# Minibinder variants against a Rhizobiaceae solute-binding protein

The target is a solute-binding protein family 3/N-terminal domain-containing protein from Rhizobiaceae, possibly a single domain of it. Its binding site spans helices, strands and loops and is rich in arginine and lysine.

Target sequence: MLSRRLFCATTLTIAAFGAVAQPVKAAGTDTIYYNSSGNKEKTLGFEVLKLALEKSGKSYALKPSPTGYSSNAGMVDAIANGAQIDIAWVNASKAVSSKLLSVPFPVDMGLGGYRLFLIDSRRQAEFSTVRNLQGLKNFIALQGTGWADVDVLRKSNLTVRTGPQKNLYRMTIGKRGDYFARGVNEALNEQAKQVAELPDLSVETSLVLQYPSASIFYVSKARPELRDDLMRGLEAAWKDGSFQKTFLSNPDIKLALDKGNLKSRTIIKIPNPNLPEDILAMDERYWFKP

Starting binder, 91 residues: GDDDENAGSDSAELRDEIAFWRSVLASGALGSPELAELRSLAEEYLALLEQLLKDPADEDLQDRSYDVWDAMMRRFPAAYDDVIRERRRQR

The predicted pose of the binder on its target:
């Protein structure tokens, strides 16, 4: 009885000296856990997350999750099942949107949907003759086993061979396929990393394969206020120009825009059947246009 | 990547690769004594692919088949290129 009343009052007093949170942090600070695996802190998504939270009007603390998740499927399931991880940023898909709340704002402005090809440099002339999807069908794509992009390409009647990503660069040179399609924000860096071992590996210069793609934040369905706060912060960052500044200052984005030559390439457009309609219908101003 | 990593090798991909290397071995293209080691690697590769077709998600078979294929290409680049050039002409 005394301990129950004292516990209630003292717990409220002690926990309300959860004022304890007051002396140490600003009132109302919430903690958001993100995936501790995969060097997420070095990504554009993390930079944008910090900006969105700063602009949200609320105080949040970002912490790495106690458990790291090595696959996106495992990470998404952990968030959905209430593990100590609240947020991910991944390519939008119907599968993920069925499990988590989407924040419909493309962190990458859809730039990852502009696909450049890693090829054997000795074959550039073959690709230089291609003008449209029909011409591209004469070539065999390489993609990672189990990547969503496999289904995107195959549903446009492109032939796709698969393997672990670590093998795909040498498979390109070994002619197990003809091209390895990567986002413009990935292709140039990846070629540069491989060229010492694979000196004939190059970025194809005349084509871009484009389909709608957006990296977006996904949050737990238990945290709808976080989804709303993120969306409000992103809209504010867009309106005041700070999102655009953050995006254009990112080294991978700078390299893609400076050296990707997207304006000079023949664009081959295909649909993305995995993209949710609400993501596809996002305001067109948020989508990168070369 | 972002999806079901290790969902296994596509059975259609495996059957096409198996058919190609069976044809190479049957043709006698690798029959000369100086190509005996390459022929042995191609036979090993084919055997691993046939096992992999029965269990496409077996990661050990995936890695072993890749290593044998990589050895053919790296250790016998000229002969490997001749074989692959013929495959491209037949497409």
């Amino acid at each position: 009885m005394l301990s129950r009343r004292l516990f209630c009052a003292t717990t409220l007093t002690i926990a309300a000296f959860g004022a304890v949170a007051q002396p140490v942090k600003a009132a109302g600070t919430d903690t958001i856990y993100y995936n501790s695996s995969g060097n997420k802190e070095k990504t554009l998504g993390f930079e944008v997350l910090k900006l969105a939270l700063e602009k949200s009007g609320k105080s949040y603390a970002l912490k790495p999750s106690p458990t790291g998740y090595s696959s996106n499927a495992g990470m998404v399931d952990a968030i959905a099942n209430g593990a100590q991880i609240d947020i991910a940023w991944v390519n939008a898909s119907k599968a993920v949107s069925s499990k988590l709340l989407s924040v419909p704002f493309p962190v990458d402005m859809g730039l990852g949907g502009y696909r450049l090809f890693l090829i054997d440099s000795r074959r550039q002339a073959e690709f230089s003759t291609v003008r449209n999807l029909q011409g591209l069908k004469n070539f065999i794509a390489l993609q990672g086993t189990g990547w969503a992009d496999v289904d995107v390409l195959r549903k446009s009647n492109l032939t796709v061979r698969t393997g672990p990503q670590k093998n795909l660069y040498r498979m390109t040179i070994g002619k197990r396929g003809d091209y390895f399609a990567r986002g413009v924000n990935e292709a140039l860096n990846e070629q540069a990393k491989q060229v010492a071992e694979l000196p004939d590996l190059s970025v194809e210069t005349s084509l871009v394969l484009q389909y709608p793609s957006a990296s977006i934040f996904y949050v737990s369905k238990a945290r709808p206020e976080l989804r709303d706060d993120l969306m409000r912060g992103l809209e504010a960052a867009w309106k005041d120009g700070s999102f655009q500044k953050t995006f254009l200052s990112n080294p991978d984005i700078k390299l893609a825009l400076d050296k990707g030559n997207l304006k000079s390439r023949t664009i081959i457009k295909i649909p993305n059947p995995n993209l949710p309609e609400d993501i596809l219908a996002m305001d067109e101003r948020y989508w990168f246009k070369p | 990547g972002d999806d079901d990593e290790n969902a296994g090798s596509d059975s259609a991909e495996l059957r096409d690769e198996i058919a190609f290397w069976r044809s190479v071995l049957a043709s006698g293209a690798l029959g000369s004594p100086e190509l005996a080691e390459l022929r042995s690697l191609a036979e090993e590769y084919l055997a691993l692919l046939e096992q992999l077709l029965k269990d496409p998600a077996d990661e050990d078979l995936q890695d072993r088949s890749y290593d044998v294929w990589d050895a053919m290409m790296r250790r016998f680049p000229a002969a490997y290129d001749d074989v692959i050039r013929e495959r491209r002409r037949q497409r």

All structures and outcomes here are computed; none of these binders has been made or assayed. Mutated positions always belong to the binder, and each variant is built on, and compared with, the best design so far.

## Y to F at position 45, Y to Q at position 66

Y45, in helix 2, hydrogen-bonds to target R176, while Y66, in helix 3, rests against target N167. Together the mutations are predicted to destabilize the complex strongly. No reliable pose emerges, and the effects of losing the hydroxyl at 45 and the ring at 66 cannot be separated here.

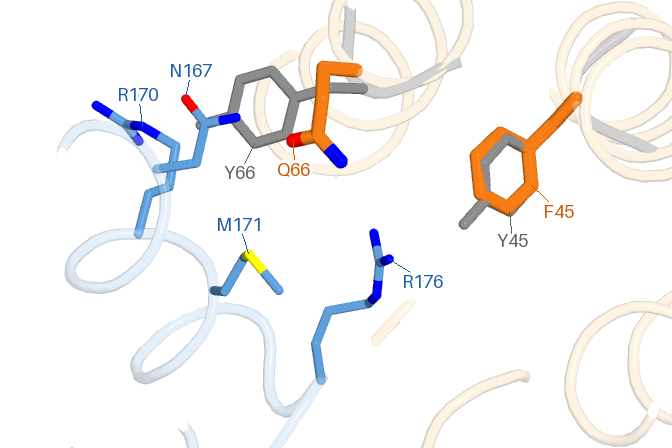
Y to F at 45 and Y to Q at 66, overlaid on the earlier pose near target N167 and R176, with old side chains gray, new ones orange and target residues blue. Only one of the repeated predictions is pictured each time, with dashes for its possible hydrogen bonds; only those that persist from model to model count as bonds in the text.

## Y to Q at position 66

Here only Y66, which contacts target N167, is replaced. The mutation is predicted to be highly deleterious. The binder again has no dependable placement, suggesting that the starting design relies on this ring to seat helix 3.

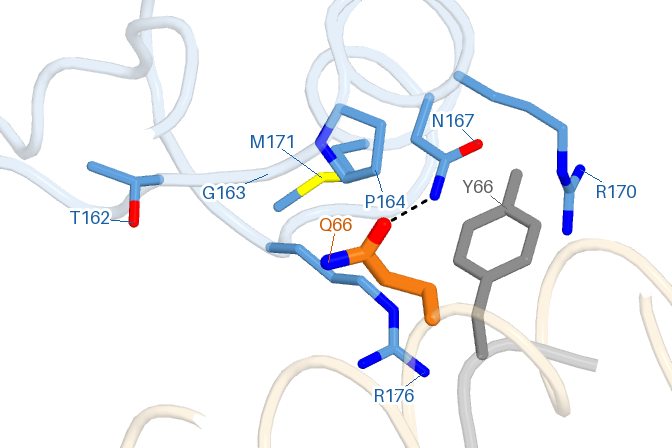
Y to Q at 66, near target N167, R170, M171 and R176.

## Y to M at position 80, R to Q at position 91

Y80, in helix 4, lies against target G174 and hydrogen-bonds to its backbone. The terminal R91 contacts target I140 and pairs with target D178. This variant is predicted to stabilize the complex greatly, and both mutations are kept.

M80 has no consistent contact, and Q91 only grazes target I140, T159 and R161. The pose shifts, adding hydrogen bonds from the binder's G8 backbone to target T145 and from binder W69 to the target's G174 backbone, plus a salt bridge from binder D67 to target R170. Binder D16 and W69 lose target R161 and M171, respectively. The gain may come from this reseating, though neither mutation can be credited alone.

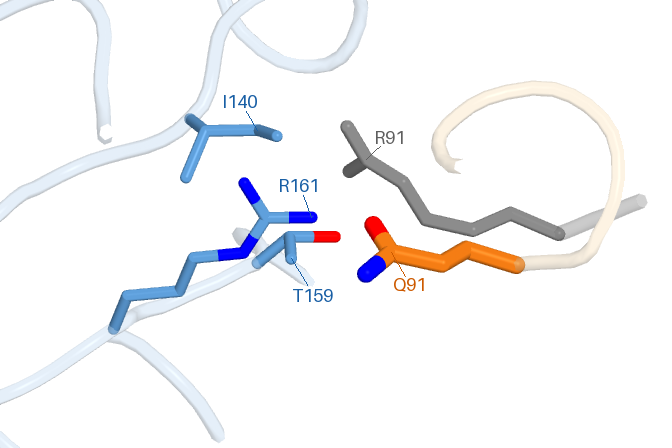
R to Q at 91 near target I140, T159 and R161, with the old binder overlaid on the new pose.

## A to T at position 7, R to E at position 88

A7, in the N-terminal loop, brushes target T145. R88, in helix 4, contacts target I140 and pairs with target D178, but sits near the like-charged target R123. The prediction is deleterious. In a different pose, T7 meets target S70 and E88 pairs with target R154. Reversing the charge beside target D178 may disfavor the earlier arrangement.

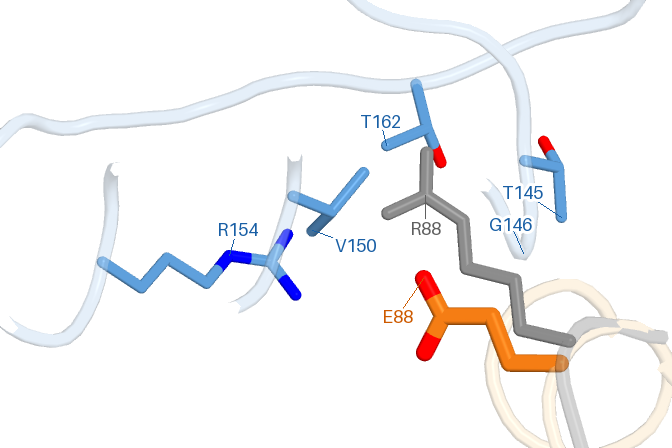
R to E at 88 near target R154 and T162, with the old binder overlaid on the new pose.

## Y to Q at position 66, with M80 and Q91

In the best design so far, Y66 nestles among target N167, R170, M171 and R176. Glutamine is predicted to destabilize the complex severely. No trustworthy pose results, so the ring's broad packing probably still supports this interface.

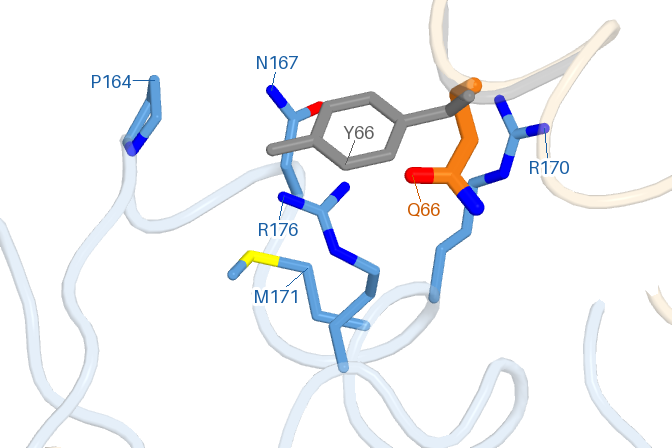
Y to Q at 66, overlaid on the earlier pose near target N167, R170, M171 and R176.

## D to G at position 2, R to Y at position 88

Loop residue D2 skims target N91 and E186, while R88 touches target I140 and forms a salt bridge with target D178. The pair is predicted to be deleterious. G2 lightly touches target N72, and Y88 keeps both of the arginine's partners, hydrogen-bonding to D178. That neutral bond may be a poor substitute for a charge pair, although glycine could also loosen the loop.

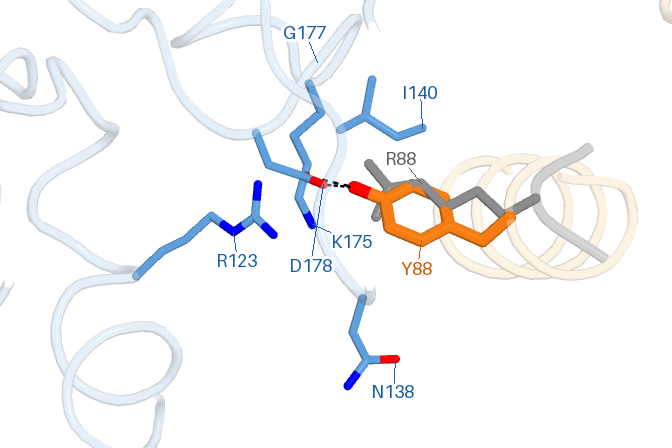
R to Y at 88, near target R123, I140 and D178.

## E to H at position 13

E13, in helix 1, forms a salt bridge with target R154, lies against target R161 and T162, and hydrogen-bonds to the backbone and side chain of T162. A large destabilization is predicted.

H13 holds no lasting contact, and the pose shifts. Binder D10, Q62 and D63 gain polar contacts with target R154, T145 and N167, respectively, while binder G8 and R88 lose target T145 and I140. The new contacts apparently cannot replace a carboxylate that both matches a charge and accepts hydrogen bonds.

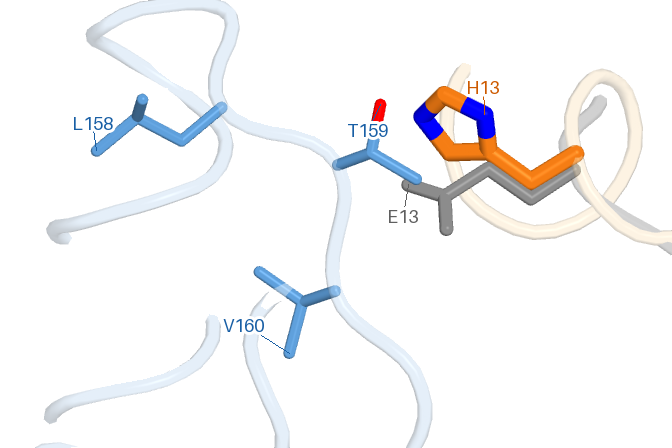
E to H at 13 near target L158, T159 and V160, with the old binder overlaid on the new pose.

## E to I at position 13, E to H at position 59

E13 engages target R154, R161 and T162, and E59, in helix 3, leans on target K166. These mutations are predicted to be strongly deleterious, leaving no reliable pose. Isoleucine's side chain can form neither salt bridges nor hydrogen bonds, a likely cause, though H59 may contribute.

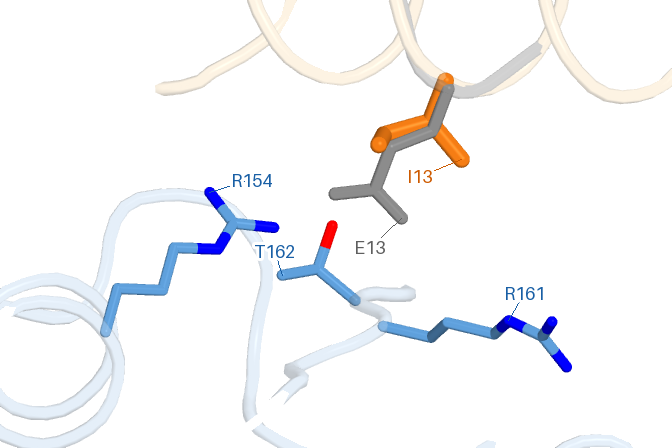
E to I at 13, overlaid on the earlier pose near target R154, R161 and T162.

## G to D at position 1, Y to Q at position 66

The terminal G1 just reaches target E186, while Y66 contacts target N167, R170, M171 and R176. The combination is predicted to destabilize the complex greatly. Its pose is uncertain, and losing the ring seems explanation enough, since that alone fares similarly in this background.

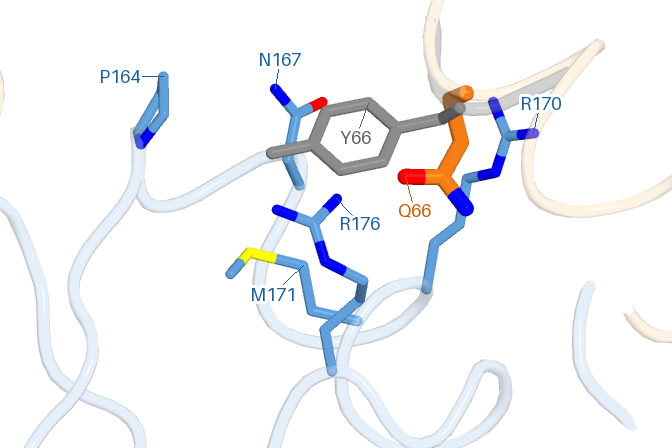
Y to Q at 66, overlaid on the earlier pose beside target P164, N167, R170, M171 and R176.

## S to Y at position 9, S to P at position 11, Q to E at position 91

Loop residue S9 grazes target T145 and P164, S11 in helix 1 has no regular partner, and Q91 brushes target I140, T159 and R161. The set is predicted to be beneficial, and all three mutations carry forward.

Y9 lies across target G163 and P164 and hydrogen-bonds to target N167, while E91 forms a salt bridge with target R161. P11 makes no steady contact but may stiffen the start of its helix. Any of these could account for the gain.

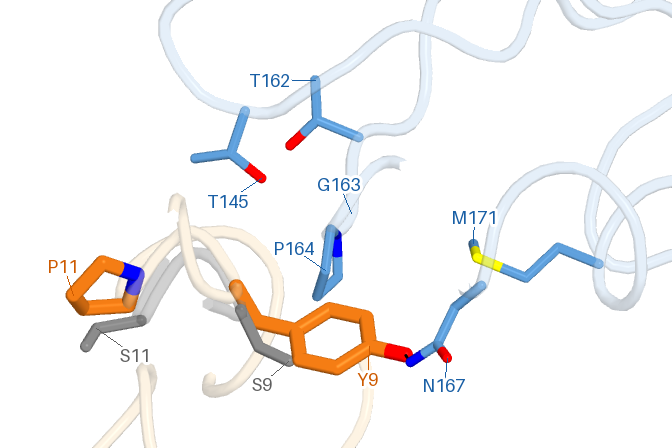
S to Y at 9 and S to P at 11, with target G163, P164 and N167.

## E to S at position 5

Loop residue E5 shares a backbone-to-backbone hydrogen bond with target S70. Serine is predicted to be neutral and is not kept. It preserves that bond, which needs no particular side chain, and adds another to the same backbone without evident benefit.

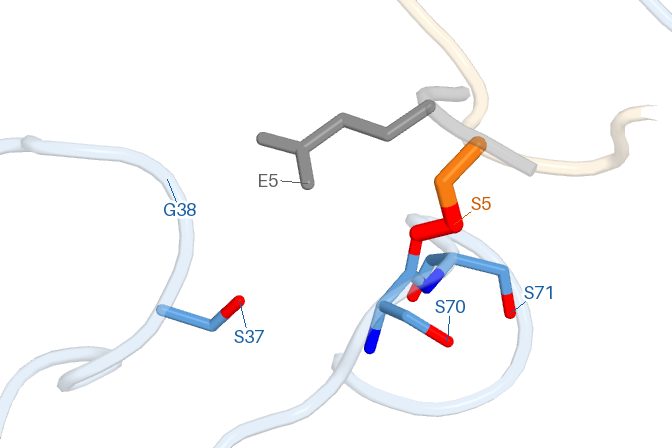
E to S at 5, near target S37, G38 and S70.

## D to G at position 4, E to Y at position 59

Loop residue D4 rests on target S71 and N72, hydrogen-bonding to the latter's backbone, and E59 contacts target K166. Predicted stability is essentially unchanged, and neither mutation is retained. G4 only skims target S70 through N72, while Y59 still meets K166. Both positions may be tolerant, or the effects may cancel.

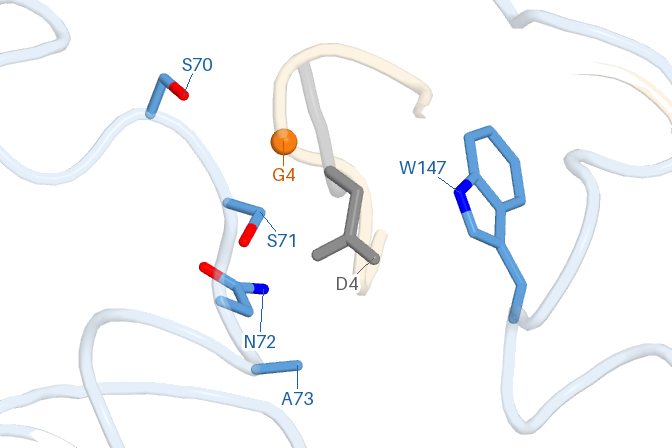
D to G at 4, near target S70, S71 and N72.

## E to K at position 5

This mutation reverses the charge of E5, whose backbone bonds to target S70. The predicted effect is neutral, so E5 stays. K5 makes only glancing contact with target G38 and S70, suggesting that neither the charge nor that bond is decisive.

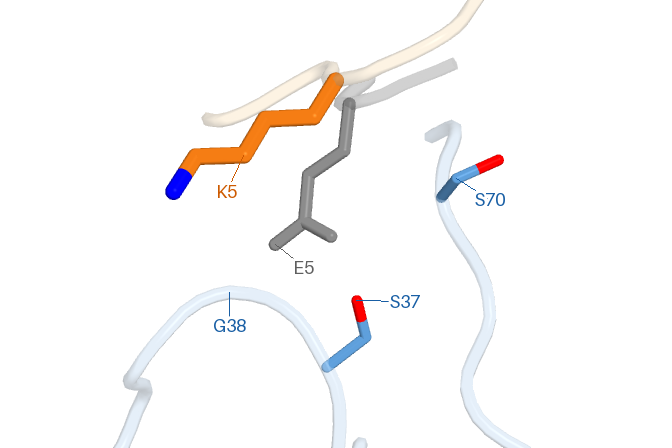
E to K at 5, near target S37, G38 and S70.

## E to H at position 13, with Y9, P11 and E91

E13 still pairs with target R154 and hydrogen-bonds to target T162. Histidine is predicted to be highly deleterious. It scarcely reaches T162, so the contacts added by Y9 and E91 seem unable to compensate for the missing carboxylate.

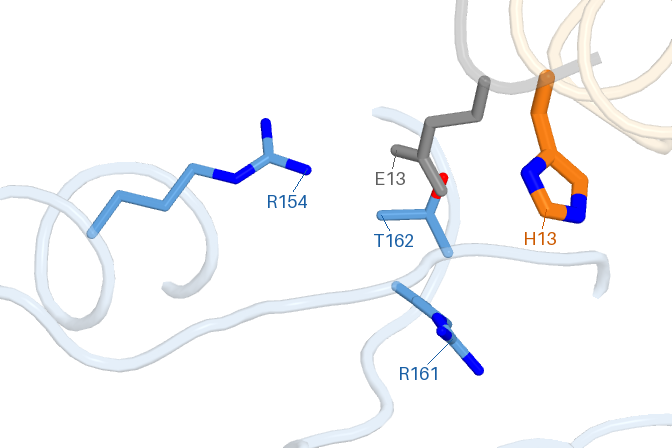
E to H at 13, near target R154, R161 and T162.

## N to D at position 6

Loop residue N6 hydrogen-bonds to target S70. Aspartate is predicted to leave stability about the same and is not adopted. It keeps the bond, probably because it has a similar shape and can also accept hydrogen bonds.

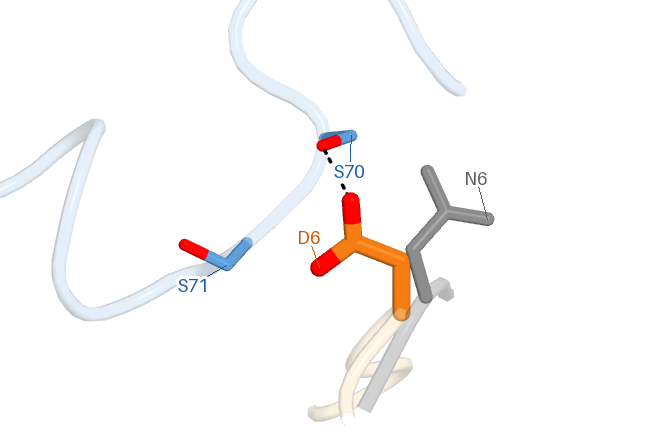
N to D at 6, near target S70 and S71.

## Y to Q at position 66, with Y9, P11 and E91

Y66 now lies against target R170 and M171 and hydrogen-bonds to the backbone of R170. Glutamine is predicted to stabilize the complex and is kept.

Q66 stays against target R170 and hydrogen-bonds to target R176, while the backbone of binder Q62 gains a bond to target N167. Binder Y9, which contacts target N167 and M171 in this variant, may supply the packing once needed from Y66, freeing position 66 for a polar role. This is an inference, since Y9 arrives together with P11 and E91.

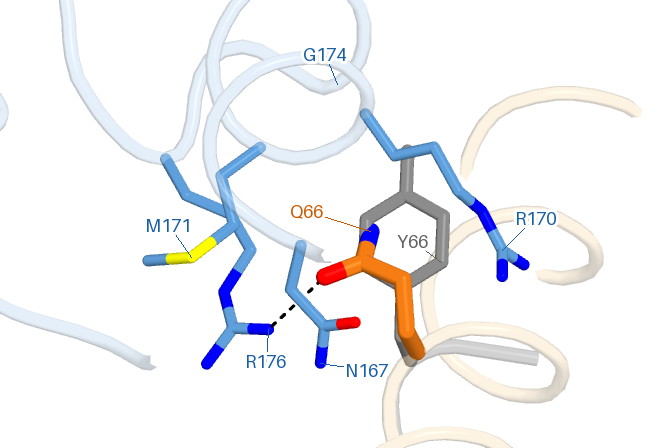
Y to Q at 66, near target N167, R170, M171 and R176.

## The design with Y9, P11, Q66, M80 and E91

The best design overall is predicted to form a far more stable complex than the starting binder, and its interface is modelled with confidence.

Its sequence: GDDDENAGYDPAELRDEIAFWRSVLASGALGSPELAELRSLAEEYLALLEQLLKDPADEDLQDRSQDVWDAMMRRFPAAMDDVIRERRRQE

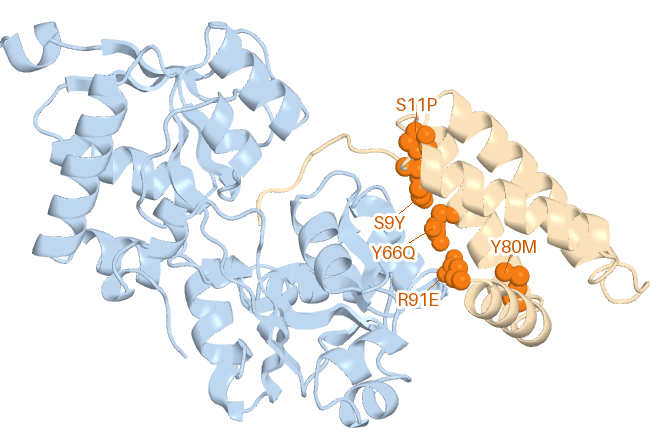
The whole complex, with the target pale blue, the binder pale orange and side chains that differ from the start as orange spheres.

The predictions favor acidic side chains facing the target's basic surface. The clearest case is binder E13, against target R154 and T162. Binder E17 also pairs with target R176, binder D67 and D70 with target R170, binder D81 with target K175, and binder E91 with target R161, though none of these is examined alone. The same caveat applies to the nonpolar packing of binder W69, M73 and I84 along target G174 to R176.

They also favor a tyrosine near target N167 and M171, supplied from binder position 66 or 9, with glutamine preferred at 66 once Y9, P11 and E91 are present. Binder positions 5 and 6 tolerate the polar replacements tried. The predictions argue against removing the carboxylate at 13, against dropping Y66 without other packing nearby and, less firmly because other mutations accompany it, against replacing the arginine at 88 that pairs with target D178.